# Mutating a minibinder against a hemerythrin HHE protein

The starting design is a three-helix minibinder of 69 residues, modelled against a hemerythrin HHE cation-binding protein from Pseudomonadota. Every structure and binding outcome here comes from computation, not experiment.

Target: MKRSPVLLTLSREHHRALVLALRIARCHDGAGQAALRHSVPRIFRDELVPHFQEEEQGVLPQLVMAGESALVQRTLEEHRQMRDLVARLESGDLSSLKPFAILLKAHIQFEERELFATAQAVLPSHYLDQHD

Starting binder: EESEEKKLRKEPFKIAELFRNGDPGNRKYIRKAFKKLYKILKEKFKDSESYPFIAILRILIKIAEKKLQ

This is the structural model for those sequences.
Amino acid sequence: MKRSPVLLTLSREHHRALVLALRIARCHDGAGQAALRHSVPRIFRDELVPHFQEEEQGVLPQLVMAGESALVQRTLEEHRQMRDLVARLESGDLSSLKPFAILLKAHIQFEERELFATAQAVLPSHYLDQHD
Amino acid sequence: EESEEKKLRKEPFKIAELFRNGDPGNRKYIRKAFKKLYKILKEKFKDSESYPFIAILRILIKIAEKKLQ
Repeated sequence: MKRSPVLLTLSREHHRALVLALRIARCHDGAGQAALRHSVPRIFRDELVPHFQEEEQGVLPQLVMAGESALVQRTLEEHRQMRDLVARLESGDLSSLKPFAILLKAHIQFEERELFATAQAVLPSHYLDQHD
Repeated sequence: EESEEKKLRKEPFKIAELFRNGDPGNRKYIRKAFKKLYKILKEKFKDSESYPFIAILRILIKIAEKKLQ
């Protein structure tokens, strides 16, 4: 139930990502989608990529050493898929918007329900109790 | 058919399992193998979408170095 500081920091960043996923999902008009074509890659680069890198440099290696490689492989694969969808969006493929929003929402749910829950349960307290 | 790059995404985790489950006497050898593998893969794939799978190996090397001191 209670999340340690390391995981709370990552979870707070998920709120902004869910807001982005919702904005994309609710956009049905061409002008809105054209605006999202430019703003989504910018937000992804400025907010989501650093978030992924923090996981990749911290909690994910810890989980590998704790024997949770399957969860880590899935996390990294979903990060790769999102990078691919944003690259396609940057190249002008607007059809990438909805799949990106769907994957982003599902990825955040996976991280909250499975990845972070497992990390809280199996990682050592000296790692988890670190503050920002 | 699974591509070479897709198979590469799995290799770091196979090596991490060998390190995690390995005999303490073998960990120094496994750490050296990690370093060599990381240098080779970094040169080949530094701009690849598979780079994060390779980069996690660098962090595992750092963890292994602390345990061997």

Binder helices 1 and 3 form most of the interface. Phe13 rests against target Val64, Ser69, Val72 and Gln73, while Ile56, Ile59, Leu60 and Ile63 gather around target Pro61. Binder Phe19 and Arg20 meet target Met65, and binder Arg9, Glu49 and Phe53 converge on target Arg80.

Each mutant is compared with the reference, the best design so far.

## E17L+E49Q+F53V+I59M

Good or bad for binding: E17L+E49Q+F53V+I59M?

Result: Bad, with a large predicted loss and no reliable pose. Binder Gln49 lacks the charge for Glu49's salt bridge to target Arg80, and Val53 offers less surface than phenylalanine. Met59 replaces a contact with target Gln57 and Pro61, while Glu17 has no steady partner to lose. No single mutation can be blamed.

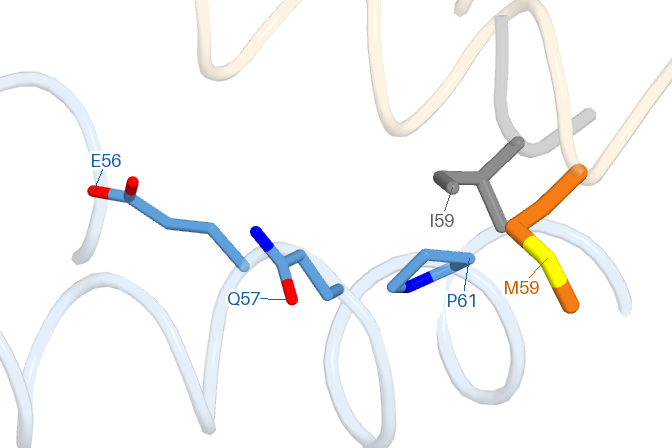
I59M beside target Glu56, Gln57 and Pro61, with the old side chain gray, the new one orange and target residues blue. Dashes in these pictures mark polar contacts in a single prediction; the description keeps to bonds found in a majority of the models.

## R9V

Would the binder bind better or worse after R9V?

Result: Much worse, the prediction suggests. In the reference, Arg9 of helix 1 lies against target Arg80 despite their like charges. Valine removes that repulsion, yet the mutant finds no dependable placement. Arginine's packing may matter more here than its charge.

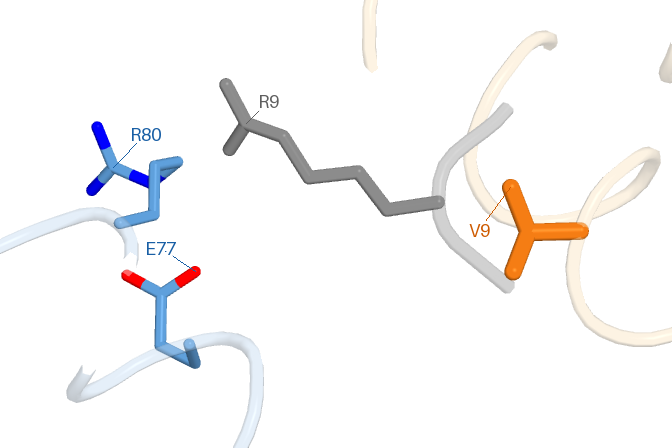
R9V overlaid on the earlier pose, near target Glu77 and Arg80.

## A16F+E49D+F53H+L60M

Would A16F+E49D+F53H+L60M outcompete the reference for the target?

Result: No, it is predicted to lose badly, with its pose unresolved. Binder Ala16 only grazes target Val64, so phenylalanine might crowd the site. His53 is more polar than the ring it replaces, Asp49 shortens a salt-bridging residue, and Met60 alters a contact with target Pro61, Val64 and Met65. Their effects cannot be separated.

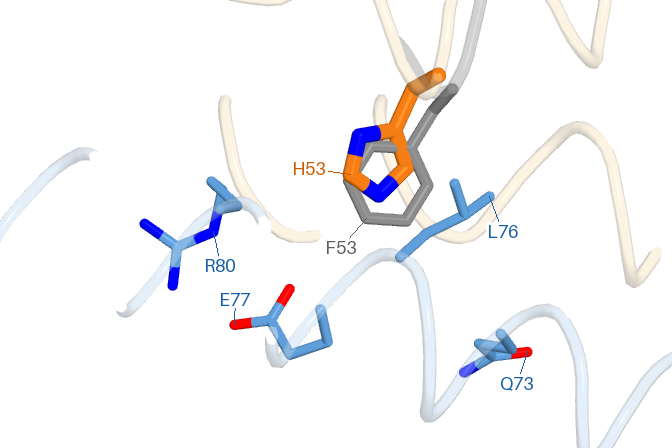
F53H beside target Gln73, Leu76, Glu77 and Arg80.

## E49D

How does E49D alone affect binding?

Result: Predicted binding improves. Like glutamate, aspartate in this binder loop forms a salt bridge with target Arg80 and sits near the like-charged Asp84. The shorter side chain may hold the bridge with less flexibility, though the unchanged contacts do not establish why it helps. This mutant becomes the reference.

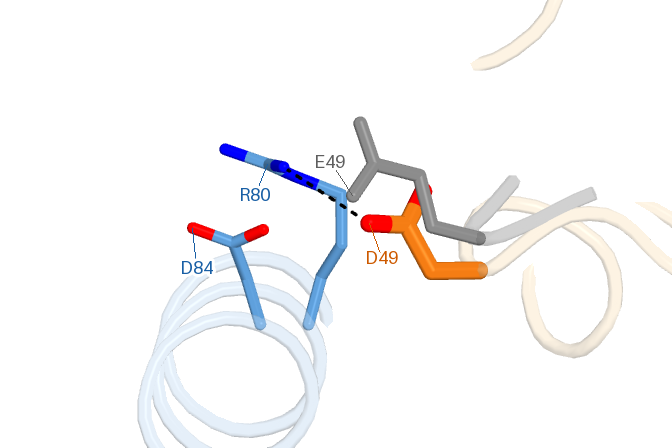
E49D beside target Arg80 and Asp84.

## P52A

Is P52A worth making?

Result: Probably not; binding is predicted to fall sharply. Binder Pro52, early in helix 3, touches target Glu56, and the alanine mutant has no trustworthy pose. Proline's ring may both supply packing and fix the local backbone.

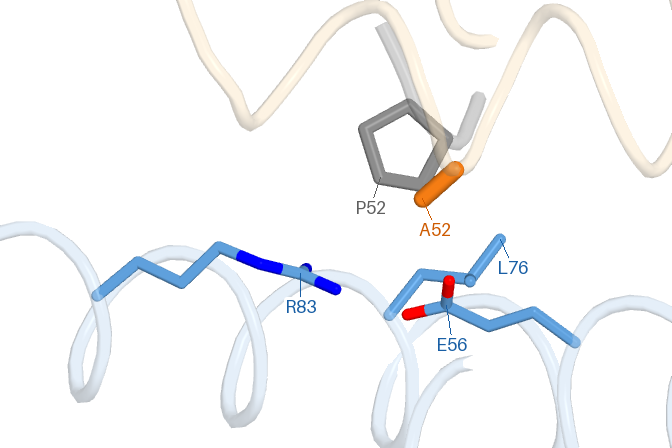
P52A near target Glu56, Leu76 and Arg83.

## F13Y

Is F13Y good or bad for binding?

Result: Bad, by a wide predicted margin. Binder Phe13 nestles among target Val64, Ser69, Val72, Gln73 and Leu76, whereas the tyrosine mutant cannot be placed with confidence. In this reference's arrangement, the added hydroxyl may lack room or a polar partner.

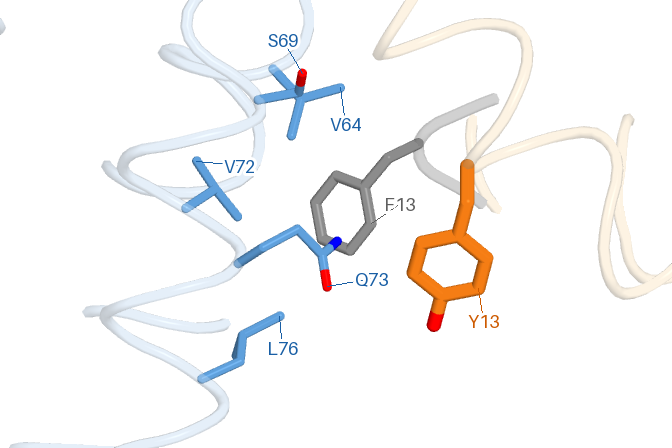
F13Y among target Val64, Ser69, Val72, Gln73 and Leu76.

## F53R

Would binding be better or worse after F53R?

Result: Far worse, as modelled. Phe53 of helix 3 covers target Leu76, Glu77 and Arg80, but arginine reaches only Leu76. Binder Arg9 also leaves Arg80, and Asp49 loses its salt bridge. Another positive charge beside Arg80 plausibly disrupts the whole cluster.

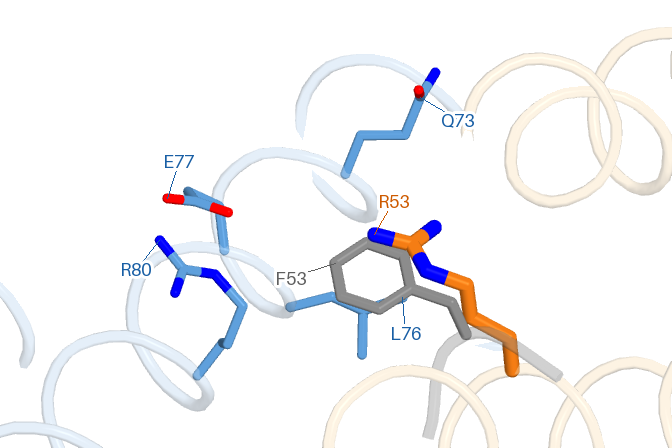
F53R beside target Gln73, Leu76, Glu77 and Arg80.

## L60I

Would the L60I mutant outcompete the reference?

Result: Plausibly not; the predictions are evenly matched. Isoleucine keeps binder Leu60's contacts with target Pro61, Val64 and Met65, suggesting that either hydrophobic shape fits. Binder Arg9 gains a salt bridge to target Glu77 without evident benefit. Leu60 stays.

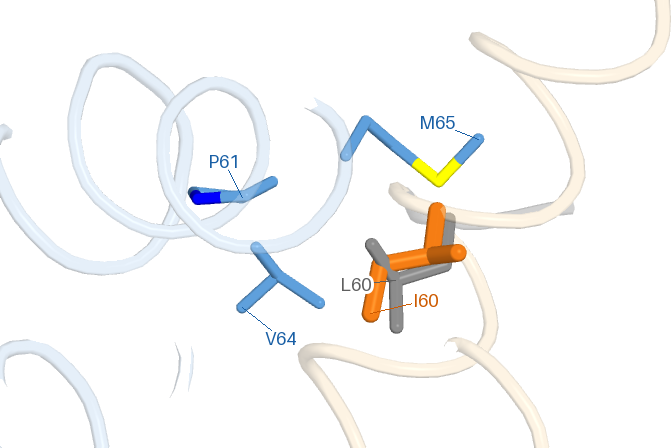
L60I against target Pro61, Val64 and Met65.

## K10L

What does K10L do to binding?

Result: Predicted binding is severely impaired, and the pose becomes uncertain. Lys10 in binder helix 1 has no lasting contact with the target, so the contacts do not explain this loss.

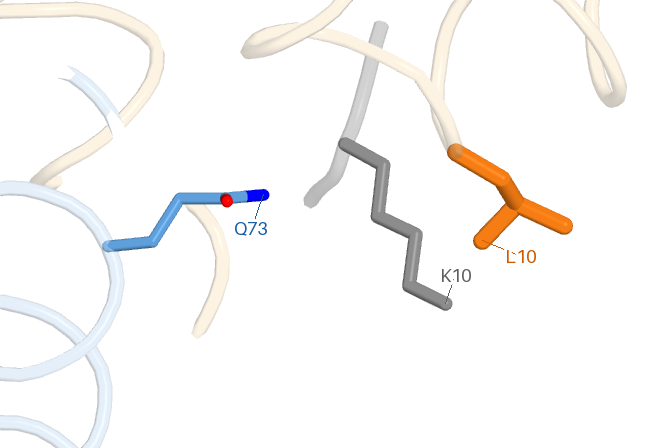
K10L overlaid on the earlier pose, near target Gln73.

## R9K

Is R9K worth a try?

Result: Probably not; a steep drop in binding is predicted. Lysine keeps the positive charge but lacks the flat guanidinium group, which may let binder Arg9 stack against target Arg80. As with valine, no convincing pose emerges, so charge alone seems insufficient in this reference.

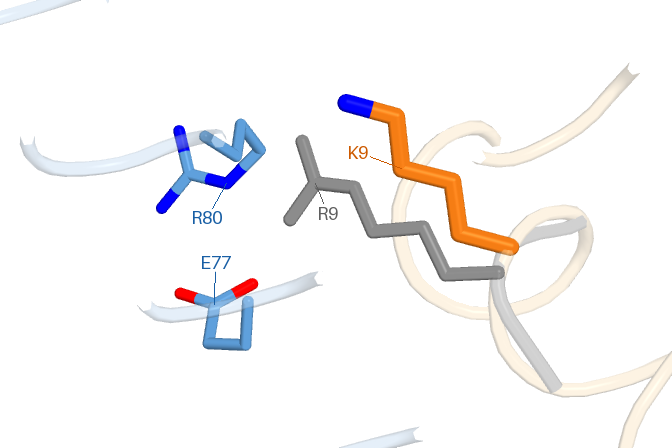
R9K overlaid on the earlier pose, near target Glu77 and Arg80.

## R9E+F13Y+P52A+I56V

Good or bad for binding: R9E+F13Y+P52A+I56V?

Result: Very bad, in the prediction, with no settled pose. Binder Glu9 could in principle attract target Arg80, and Val56 trims a side chain touching target Pro61. But F13Y and P52A each cause a large loss alone, so this mutant says little about the other two mutations.

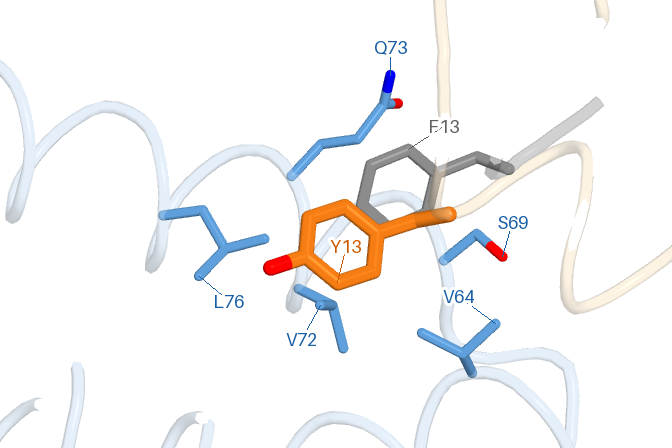
F13Y in the combined mutant, overlaid on the earlier pose near target Val64, Ser69, Val72, Gln73 and Leu76.

## I56Y

Would I56Y make the binder bind better or worse?

Result: Much worse, according to the prediction. Ile56 of helix 3 sits against target Pro61, and with tyrosine the placement becomes unreliable. The ring is probably too bulky for this part of the interface.

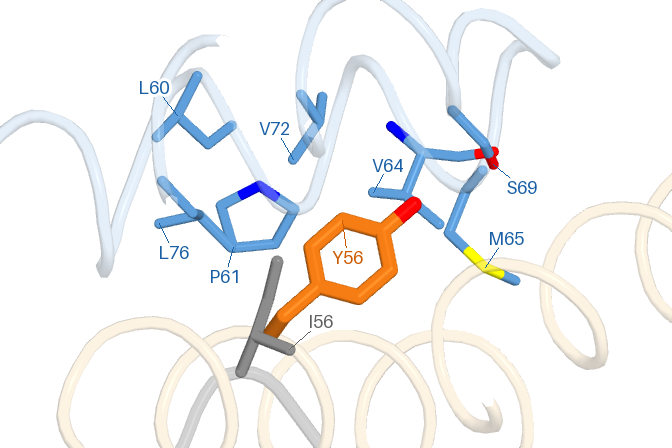
I56Y overlaid on the earlier pose, near target Leu60, Pro61, Val64 and Leu76.

## S48P

Would the S48P mutant outcompete the reference?

Result: Yes, it is predicted to. Neither serine nor proline at this binder loop position steadily touches the target, and neighbouring Asp49 actually loses its salt bridge to target Arg80. Proline may stiffen the loop before helix 3, but the contacts do not account for the gain. S48P joins the reference.

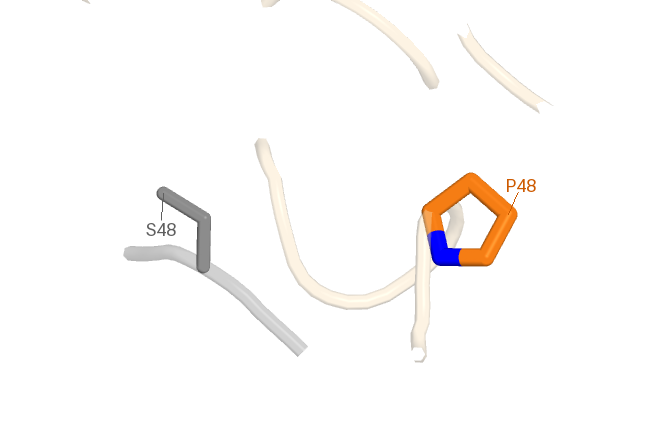
S48P with the old binder overlaid on the new pose and no target residue close enough to draw.

## I59G

How does binding respond to I59G?

Result: Binding is predicted to improve. Binder Ile59 presses on target Gln57 and Pro61, which glycine merely brushes. Meanwhile binder Ala55 gains contact with target Glu56, and binder Ile56 with target Leu60. Removing bulk may let helix 3 settle closer, outweighing glycine's usual cost in a helix. I59G is carried forward.

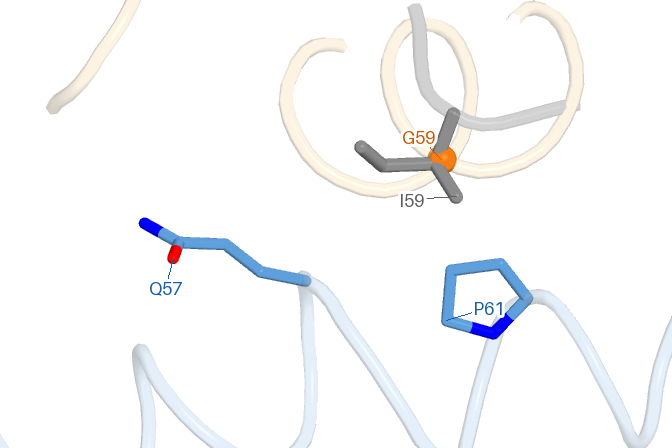
I59G beside target Gln57 and Pro61.

## E2R+F13Y+P24R+K67A

Is E2R+F13Y+P24R+K67A worth making?

Result: Probably, yes; a gain in binding is predicted. Binder Tyr13 keeps target Val64 and Gln73 and trades Val72 for Ser69, a polar neighbour that could suit its hydroxyl. Positions 2 and 24 make no steady target contact before or after, and Ala67 gives up a faint touch on target Met65.

F13Y alone fares poorly on an earlier reference, so its effect seems to depend on context. No mutation can be credited individually, and all four enter the reference.

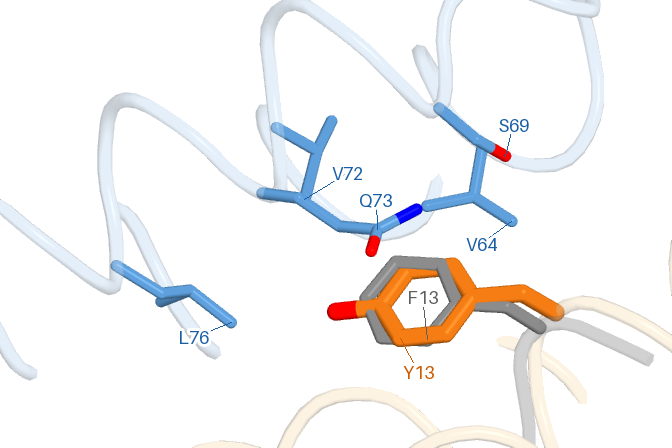
F13Y in the combined mutant, among target Val64, Ser69, Val72, Gln73 and Leu76.

## R9E

Is R9E good or bad for binding?

Result: Neither, by prediction. Binder Arg9 no longer holds any steady target contact, and glutamate makes none. That probably explains why a previously sensitive position now tolerates charge reversal. Arg9 stays.

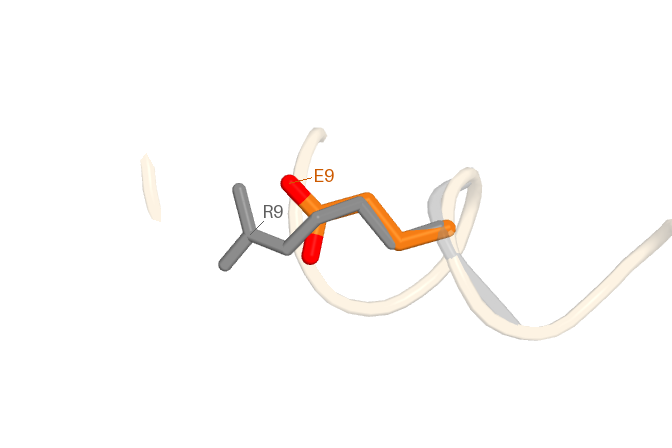
R9E, with no target residue close enough to draw.

## P52A

Would the current reference bind better or worse after P52A?

Result: Far worse again, in the model. Binder Pro52 now touches target Leu76 as well as Glu56, and alanine leaves the pose in doubt. The repeated loss suggests that proline's shape or rigidity matters in both settings.

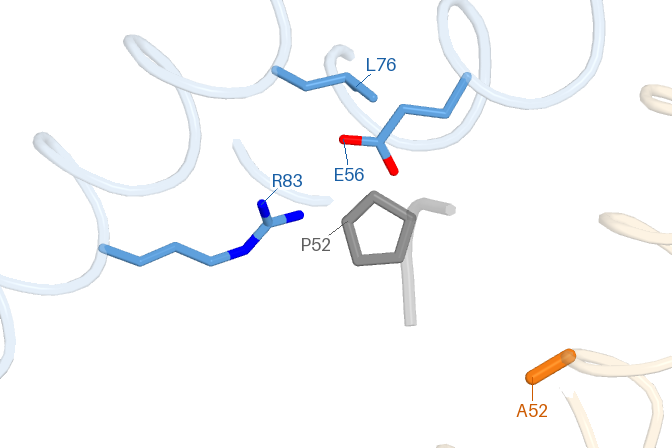
P52A overlaid on the earlier pose, near target Glu56, Leu76 and Arg83.

## I56V

Would the I56V mutant outcompete the reference?

Result: Plausibly not; predicted binding is similar. Binder Val56 retains target Glu56 and Pro61 but no longer reaches target Leu60, and binder Pro52 loses target Leu76. The site appears to accept a slightly smaller branched residue far more readily than tyrosine. Ile56 stays.

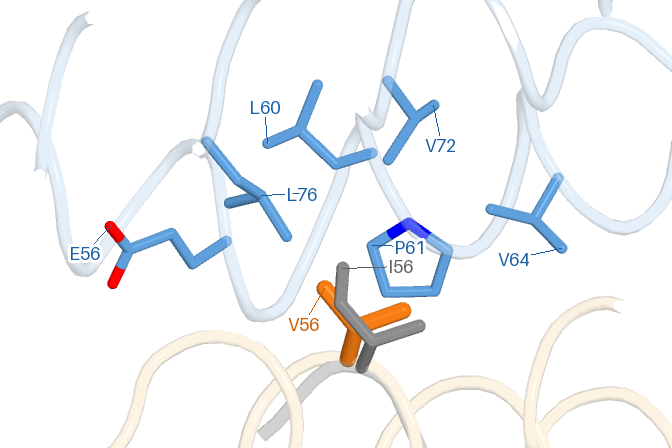
I56V near target Glu56, Leu60, Pro61 and Leu76.

## K39R

What effect does K39R have on binding?

Result: Predicted binding is essentially unchanged. The mutation conserves charge in binder helix 2, where neither side chain steadily meets the target. Lys39 stays.

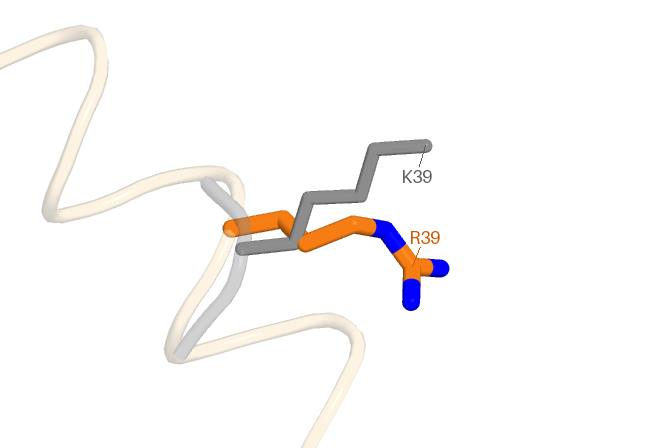
K39R, with no target residue close enough to draw.

## What does this target want from a binder?

The best design carries E2R+F13Y+P24R+S48P+E49D+I59G+K67A. Its modelled interface is confident, and it is predicted to bind far better than the start.

Final binder: ERSEEKKLRKEPYKIAELFRNGDRGNRKYIRKAFKKLYKILKEKFKDPDSYPFIAILRGLIKIAEKALQ

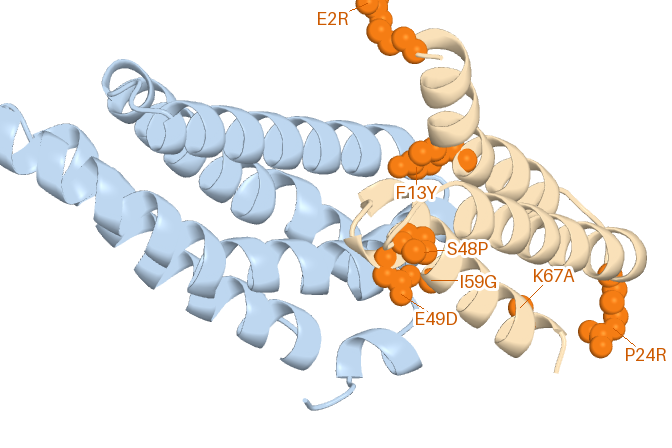
The final complex, with the target pale blue, the binder pale orange and side chains that differ from the start as orange spheres.

The predictions favor hydrophobic cover over target Pro61, Val64 and Met65. Binder Ile56, Leu60 and Ile63 surround Pro61, with valine tolerated at 56 and isoleucine at 60. Binder Phe19 and Phe34 add aromatic packing on Met65, and Arg20 hydrogen-bonds to its backbone, though these three are never mutated.

They also favor an aromatic ring at binder position 13, against target Val64, Ser69 and Gln73, with tyrosine succeeding only in the later combination. Proline is preferred at 52, against target Glu56 and Leu76, and in the loop at 48. Glycine beats isoleucine at 59.

Changes to avoid, on these predictions, are alanine at 52, tyrosine at 56, and, at least in the earlier setting, arginine at 53 and leucine at 10. Mutations around target Arg80 matter early, yet the final interface does without that residue, so each position needs judging in the current pose.